# Mutating an antibody Fv against a bacterial UPF0235 protein

A lone tryptophan lies in a strand near the N terminus of the target, the UPF0235 protein SAMN02745775_101236 from Acetobacteraceae.

Target sequence, possibly one domain of the protein: MNPPWRLRVDGVDLAVKAQPRAKRPAVGGLSPDGAAIRVAVAEVAEDGRANRAIGQALARVLGVAPSAVGLLQGGGSRQKVFRIAGDPAELVPKLEKLIA

Starting antibody Fv: VH: EVQLVESGAEVKKPGASVKVSCKASGYTFTIAAMHWVRQAPGQRLEWMGWIYGNNDKTKYSQKFQDRVTITRDTSASTAYMELSSLRSEDTAIYYCARFDILYYGSSSGTNPDEKDYWGQGTLVTVSS VL: QSALTQPASVSGSPGQSITISCTGTSSDVENFRYVSWFQQHPGKAPKLMLYDVSKRPSGVSSRFSGSKSGNTASLTISGLQAEDEADYYCSSATSDLRVVFGGGTKLTVL

The predicted pose of the binder on its target:
Amino acid sequence: MNPPWRLRVDGVDLAVKAQPRAKRPAVGGLSPDGAAIRVAVAEVAEDGRANRAIGQALARVLGVAPSAVGLLQGGGSRQKVFRIAGDPAELVPKLEKLIA
Amino acid sequence: EVQLVESGAEVKKPGASVKVSCKASGYTFTIAAMHWVRQAPGQRLEWMGWIYGNNDKTKYSQKFQDRVTITRDTSASTAYMELSSLRSEDTAIYYCARFDILYYGSSSGTNPDEKDYWGQGTLVTVSS
Amino acid sequence: QSALTQPASVSGSPGQSITISCTGTSSDVENFRYVSWFQQHPGKAPKLMLYDVSKRPSGVSSRFSGSKSGNTASLTISGLQAEDEADYYCSSATSDLRVVFGGGTKLTVL
């Protein structure tokens, strides 16, 4: 099965299934169709708050600066793509742990 | 819209160094690496290296690694390429570029619309 | 040196289809993970025409298509037009994420 991310020369594009207003914030696990990593945040899905919270949560678990994580698409959708700047050789092992 | 604007043309003597700047606008500078690519007159494109947008980590072509230094100033949204010990064969147009499209591998969940962005090119002439 | 080999030139007549090949010549690129193709007109910066072997950016004509078989990728231009006359470069990356360009192919439209 193909992973929910695409490797770039300068980073990784990561498919995310968002769960705003979650009681238990968390990062990890595959969506049911295997196409995304699940990210749950407490923030509401308005004014970009959930998107910023997801980006911060991804930065924390991946050990990168928050500025290295940006939303590429899906701003108003639970299915999103985030771009993570960095060396794929350092990022991929961390991403694999999130879906293990 | 996204723009990459490079510094002006330079004339240098053999043995000198040149530093070309590339100012980015229209996107968040820190989410994409900046590449440097040169092209000598009538010749092929040559990739020189890149720098990450959010830190000082670099990757260099083996051909240039002993002479090239790529740096950045995030507060100015600007990348720099410095080439030292210039020779006449270093006469070329030097491009900065954002490559969002040089992917490898397969993905089950991502397929963004991708686009490249290039500076206008900086002619560096090395002559005695 | 380039780890990607392209023919130096190809030619075709308006309305025909032509194909430009790109072959990986080192172990780092022999099993292409992806290939991008750039078009370059004289005096201009390159422009991305295809990425990830066969995907087109928005605004690129469907006359441009791509494929890969083994360690050889192909760019096909159908319905050849005068403005397609340009240099074409394939590009990929080594396993340690260095970018490589092919030597380029001059397309002439006769």

All structures and binding effects here are computed and await experimental testing. Binder residues are marked HC (heavy chain) or LC (light chain) and numbered sequentially along each chain; unmarked residues are the target's. Each mutant is compared with the parent, the best design up to that point.

## 1. HC 99, 103 and 108, LC 51

With histidine in place of HC Phe99 and HC Tyr103, isoleucine in place of HC Ser108 and tryptophan in place of LC Tyr51, interaction is predicted to be disfavoured. Neither design docks reliably, so contacts offer no explanation. The starting design remains the parent.

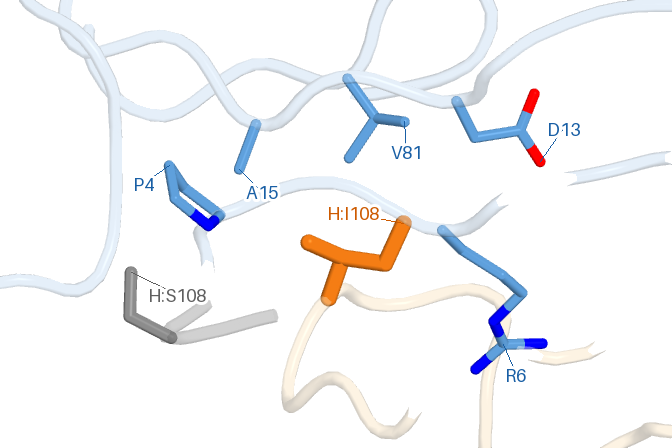
Isoleucine (orange) in place of HC Ser108 (gray, overlaid on the new pose), with target Pro4, Arg6 and Asp13 (blue). Each close-up shows one of several predicted models, with close polar atoms joined by dashes; the text follows the consensus of the predictions, so the two can differ.

## 2. HC 109 and LC 97

Given phenylalanine in place of HC Gly109 and arginine in place of LC Leu97, predicted binding rises sharply. A well-defined pose emerges. In CDR-H3, the new ring covers Pro4, Trp5, Arg6, Asp13 and Val81. In CDR-L3, the arginine forms a salt bridge with Asp87 and a hydrogen bond to the Val9 backbone. Either could anchor the Fv, and both are carried forward.

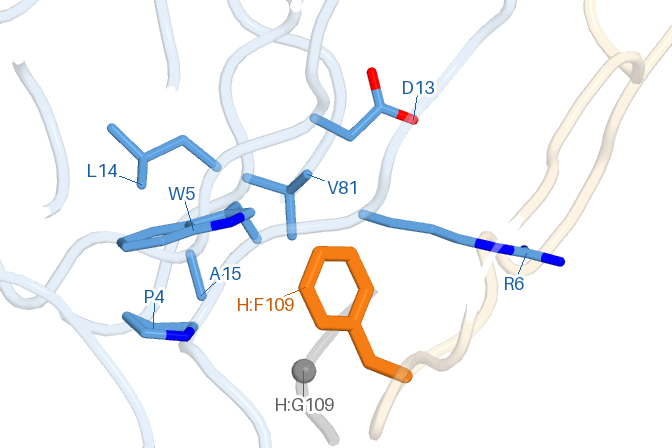
Phenylalanine in place of HC Gly109, overlaid on the new pose, with Pro4, Trp5, Arg6 and Val81.

## 3. HC 104

Glutamate in place of HC Tyr104 registers as probably neutral for predicted affinity. The tyrosine lies along Leu7, Arg8 and Val9 and pairs backbones with Leu7, whereas glutamate only grazes Leu7. Backbone pairing with Val9 passes from HC Leu102 to HC Ile101, suggesting that CDR-H3 adapts by shifting. The parent stays.

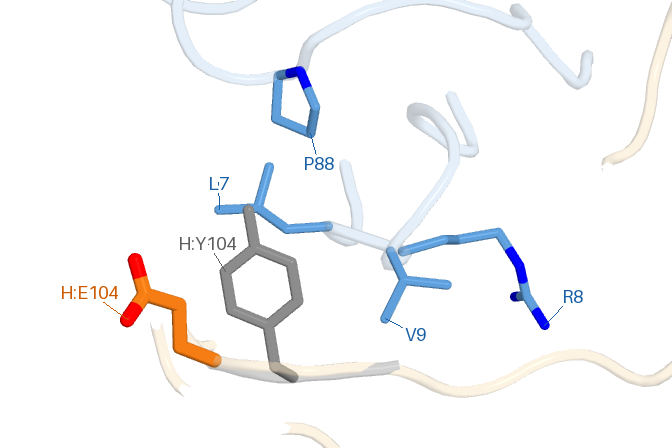
Glutamate in place of HC Tyr104, with Leu7, Arg8 and Val9.

## 4. HC 31, 99, 102 and 104

With leucine in place of HC Ile31 and HC Phe99, proline in place of HC Leu102 and glutamate in place of HC Tyr104, computed affinity increases. In CDR-H1, HC Leu31 adds Gly70 to its contacts with Ala68, Val69 and Arg83, while HC Leu99 loses a marginal contact with Arg8.

Proline lacks a backbone NH, and backbone pairing moves to HC Ile101 with Val9 and HC Tyr103 with Leu7. The proline may stabilise this register, but the gain belongs to the set, and all four mutations are kept.

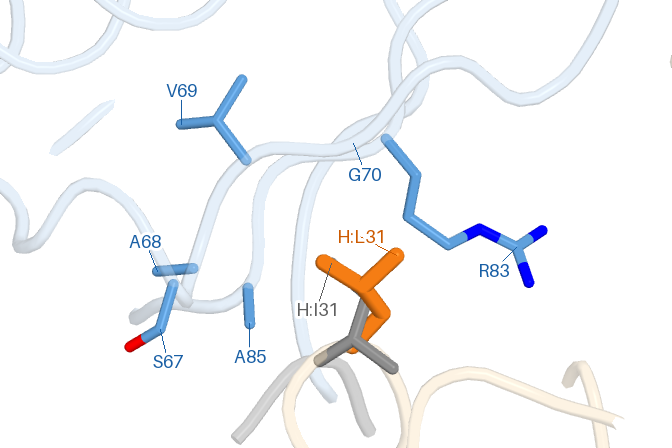
Leucine in place of HC Ile31, with Ala68, Val69, Gly70 and Arg83.

## 5. HC 52, 101, 103 and 109

Isoleucine in place of HC Tyr52, lysine in place of HC Ile101 and leucine in place of HC Tyr103 and HC Phe109 are together neutral for predicted affinity. HC 52 loses its hydrogen bonds to the Gly86 and Asp87 backbones, and both leucines cover less surface. The backbone pairing with Leu7 and Val9 survives, which may explain the tolerance. The parent is unchanged.

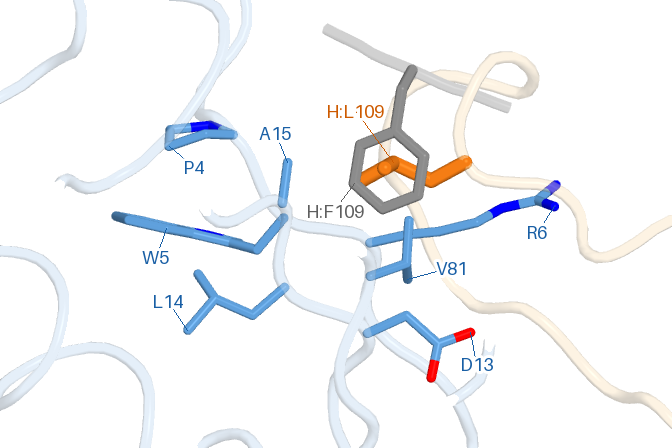
Leucine in place of HC Phe109, with Trp5, Arg6, Ala15 and Val81.

## 6. HC 52, 54 and 112, LC 33

With isoleucine in place of HC Tyr52, serine in place of HC Asn54, valine in place of HC Pro112 and glutamate in place of LC Arg33, modelled interaction is disfavoured. HC 52 again loses its hydrogen bonds, though mutant 5 tolerates that. HC 54 stays peripheral, HC 112 moves from Gln73 to Val81, and LC 33 makes no lasting contact. LC Lys55 approaches Arg6, so repulsion may contribute. The set is dropped.

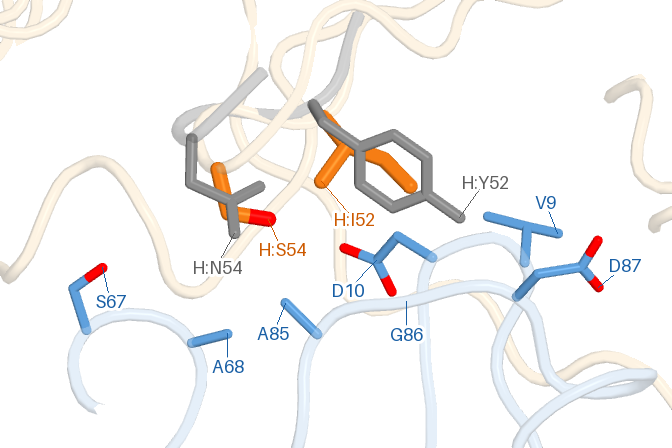
Isoleucine and serine in place of HC Tyr52 and HC Asn54, with Asp10, Ala68, Gly86 and Asp87.

## 7. HC 32

Given tyrosine in place of HC Ala32, predicted binding rises. Alanine only brushes Asp10, whereas tyrosine rests against Arg83, and aromatic rings suit arginine's flat, charged end. HC Arg98 no longer crowds Arg83, HC Asp100 settles against Arg8, and HC Glu114 gains a salt bridge with Arg8. The ring appears to help organise these charges, and this mutant becomes the parent.

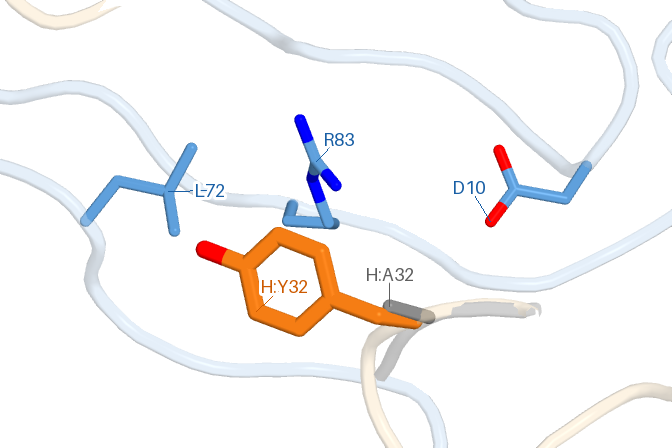
Tyrosine in place of HC Ala32, with Asp10 and Arg83.

## 8. HC 32 and 109

Glutamine in place of HC Tyr32 with aspartate in place of HC Phe109 signals a likely loss of affinity in the model. Glutamine keeps contact with Arg83 and adds a hydrogen bond, but aspartate disengages from the patch around Trp5. A carboxylate may be ill-suited to a partly nonpolar surface containing Asp13, although losing the tyrosine could also matter. Neither is kept.

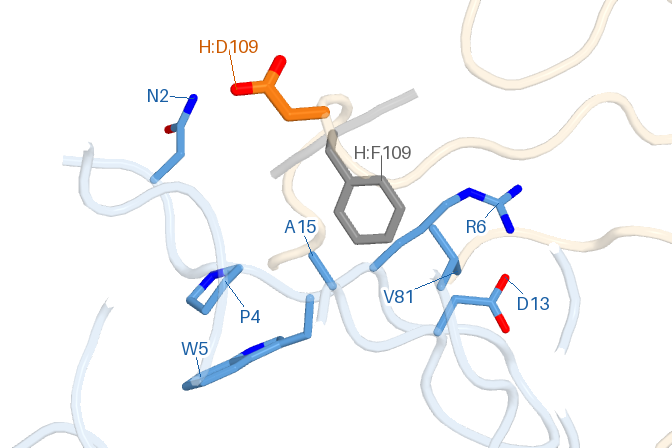
Aspartate in place of HC Phe109, with Trp5, Arg6, Asp13 and Val81.

## 9. HC 50, 54, 103 and 108

With methionine in place of HC Trp50, leucine in place of HC Asn54, aspartate in place of HC Tyr103 and phenylalanine in place of HC Ser108, computed affinity decreases steeply. HC 103 keeps its backbone bond but loses its packing against Leu7, Arg8, Val9 and Pro88. HC 50 and HC Ala33 lose interactions with Asp10. New contacts from HC Leu54 around Ala85 and HC Phe108 at Ala35 apparently cannot offset these central losses. The parent stays.

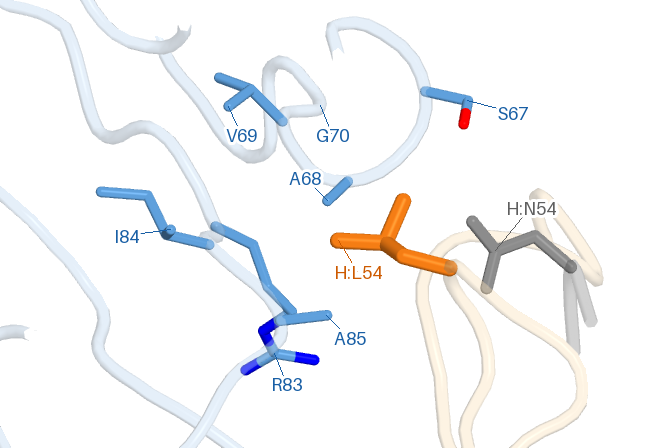
Leucine in place of HC Asn54, overlaid on the new pose, with Ala68, Arg83, Ile84 and Ala85.

## 10. HC 30

Glutamine in place of HC Thr30 is neutral with respect to predicted affinity. Threonine hydrogen-bonds to the backbone of Ser67, in a helix, while glutamine merely skims Ser67 and Ala85. That bond seems dispensable, and the parent is retained.

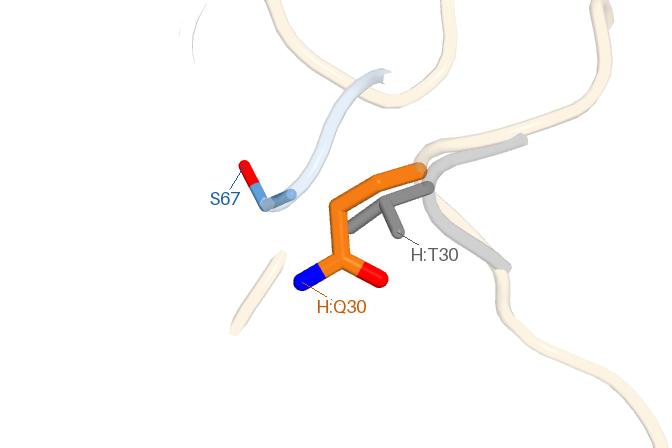
Glutamine in place of HC Thr30, with Ser67.

## 11. HC 30, 31, 33 and 100

With lysine in place of HC Thr30, tryptophan in place of HC Leu31, histidine in place of HC Ala33 and glutamine in place of HC Asp100, interaction is predicted to be strongly disfavoured. No reliable pose remains. In the parent, HC Ala33 sits against Asp10 and HC Asp100 forms a salt bridge with Arg83. Crowding and a more positive charge beside the target's arginines are plausible causes. All four are discarded.

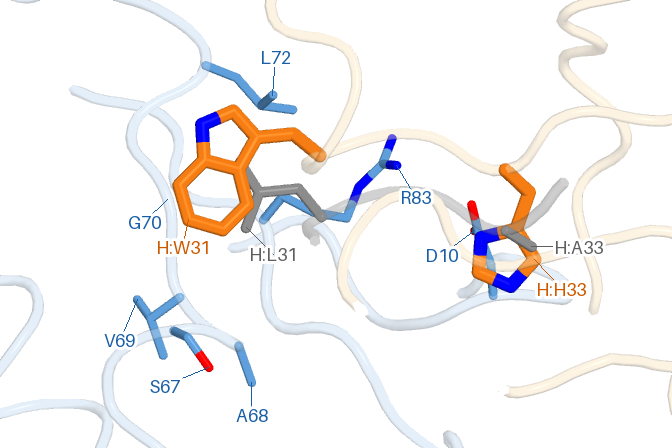
Tryptophan and histidine in place of HC Leu31 and HC Ala33, with Asp10, Val69 and Arg83.

## 12. HC 31

Given tryptophan alone in place of HC Leu31, predicted binding stays level. The residue keeps Val69 and Gly70, gives up Ala68 and hydrogen-bonds to Arg83 through its backbone. This position evidently accepts bulk, so the tryptophan by itself does not explain mutant 11. The parent stays.

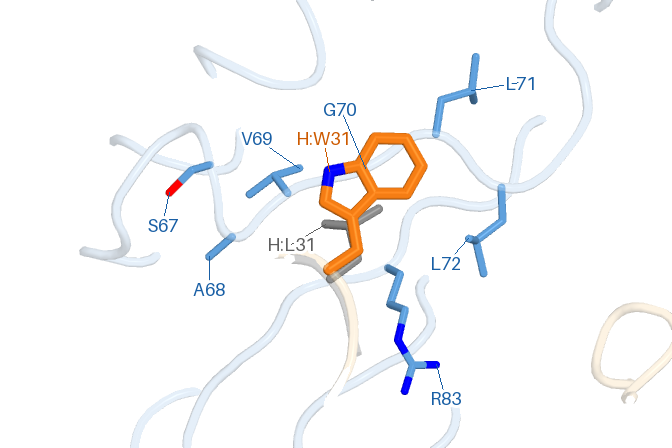
Tryptophan in place of HC Leu31, with Val69, Gly70 and Arg83.

## 13. HC 114

Glutamine in place of HC Glu114 probably makes no difference to computed affinity. Salt bridges with Arg6 and Arg8 disappear, perhaps cheaply because water competes for such charges. The bridge to Arg8 is therefore unlikely to account for the gain in mutant 7. Glutamate is retained.

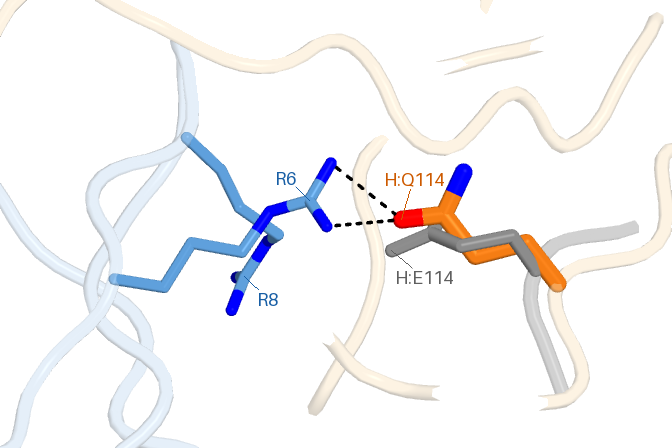
Glutamine in place of HC Glu114, with Arg6 and Arg8.

## 14. HC 103

With phenylalanine in place of HC Tyr103, predicted affinity holds. Backbone pairing with Leu7 and packing from Leu7 to Val9 and against Pro88 are preserved, so the hydroxyl appears unnecessary. The parent is unchanged.

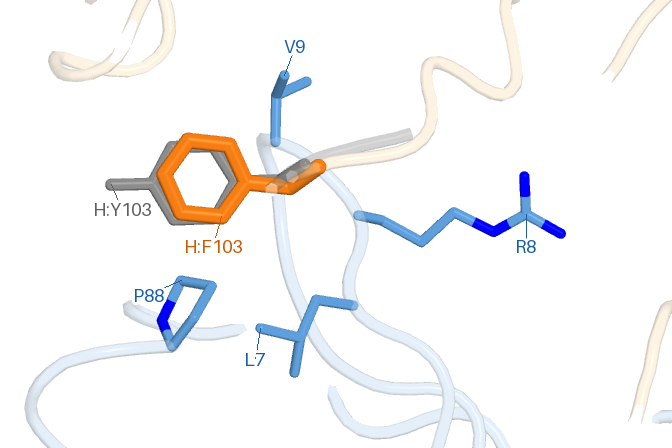
Phenylalanine in place of HC Tyr103, with Leu7, Arg8, Val9 and Pro88.

## 15. HC 32

Glycine in place of HC Tyr32 reduces modelled affinity. Packing against Arg83 is lost, HC Arg98 again nears that like charge, and HC Asp100 and HC Glu114 let go of Arg8. This mirrors mutant 7 and supports a role for the ring, which stays.

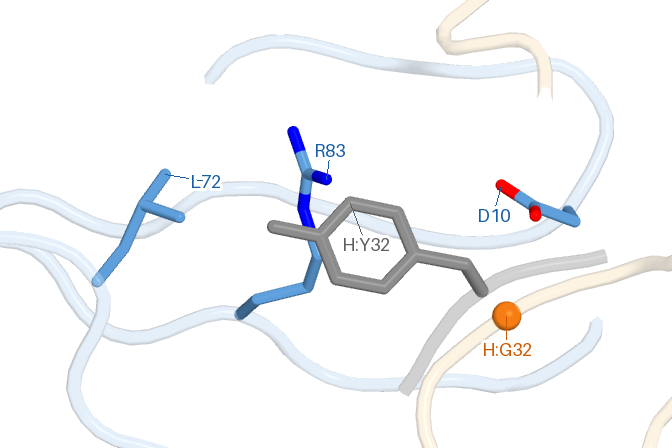
Glycine in place of HC Tyr32, with Asp10 and Arg83.

## 16. HC 31 and 111

With isoleucine in place of HC Leu31 and methionine in place of HC Asn111, predicted interaction is unaffected. Isoleucine touches the same residues as leucine, suggesting that the two are interchangeable here. Methionine adds packing against Arg6 and Asp13, while HC Phe109 loses Leu14. Neither mutation is adopted.

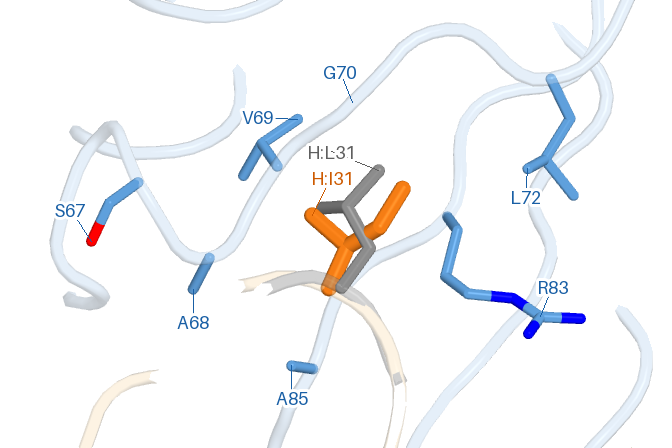
Isoleucine in place of HC Leu31, with Ala68, Val69, Gly70 and Arg83.

## 17. HC 102, 103, 109 and 111

Given isoleucine in place of HC Pro102, phenylalanine in place of HC Tyr103, glycine in place of HC Phe109 and threonine in place of HC Asn111, predicted binding stays level. HC 109 loses nearly all its packing and HC 111 remains marginal. However, HC Ile102 meets Arg6, HC Ser107 meets Trp5, and HC Glu104 pairs backbones with Leu7. These may compensate, and neither HC Pro102 nor HC Phe109 appears essential. The parent stays.

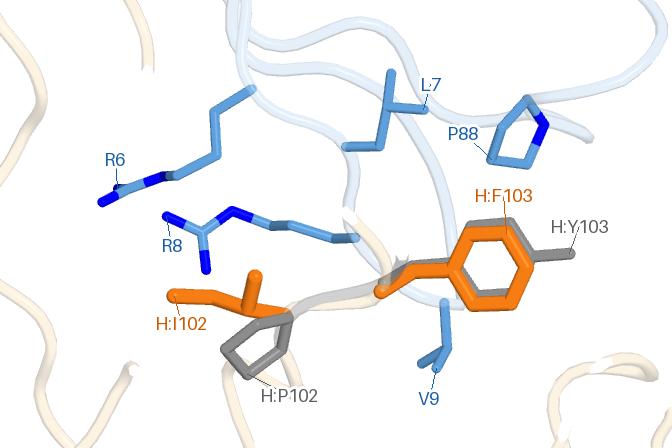
Phenylalanine and isoleucine in place of HC Tyr103 and HC Pro102, with Arg6, Leu7, Arg8 and Val9.

## 18. HC 100 and 112

Glycine in place of HC Asp100 with tyrosine in place of HC Pro112 registers as probably neutral for computed affinity. The salt bridges from HC 100 to Arg83 and from HC Glu114 to Arg6 vanish. Where proline only grazes Gln73, tyrosine hydrogen-bonds to Arg6, Arg8 and Asp13, possibly balancing those losses. The parent is retained.

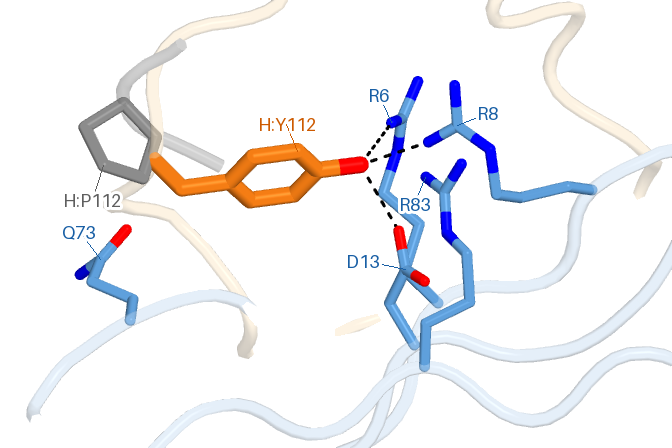
Tyrosine in place of HC Pro112, with Arg6, Arg8 and Asp13.

## What the target wants from a binder

The best design is mutant 7, which also carries the mutations of mutants 2 and 4. It has a confidently modelled interface and is predicted to bind far better than the start.

Final sequence: VH: EVQLVESGAEVKKPGASVKVSCKASGYTFTLYAMHWVRQAPGQRLEWMGWIYGNNDKTKYSQKFQDRVTITRDTSASTAYMELSSLRSEDTAIYYCARLDIPYEGSSSFTNPDEKDYWGQGTLVTVSS VL: QSALTQPASVSGSPGQSITISCTGTSSDVENFRYVSWFQQHPGKAPKLMLYDVSKRPSGVSSRFSGSKSGNTASLTISGLQAEDEADYYCSSATSDRRVVFGGGTKLTVL

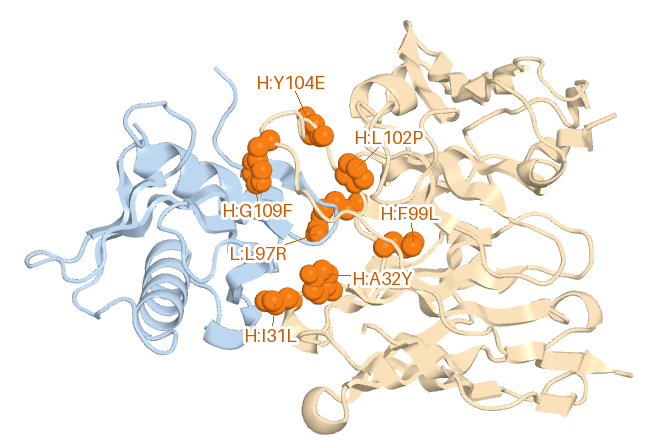
The final complex, with the target pale blue, the binder pale orange and side chains that differ from the start as orange spheres.

The predictions favour a CDR-H3 that pairs backbones with Leu7 and Val9 through HC 103 and HC 101, with an aromatic or leucine side chain at HC 103. An aromatic ring at HC 32 against Arg83 has the clearest support from single mutations, and HC 31 accepts varied nonpolar residues.

LC Arg97 beside Asp87 and HC Phe109 beside Trp5 arrive together with a large predicted gain. The arginine is never tested alone, and the phenylalanine is replaceable when other residues change too. HC Ala33, HC Trp50 and HC Tyr52 surround Asp10, while the side-chain bonds of HC Thr30 and HC Glu114 appear optional.

The predictions argue against alanine or glycine at HC 32. Less certainly, since these mutations come only in combinations, they also argue against aspartate at HC 103 or HC 109, bulk at HC 33, and added positive charge near the target's arginines.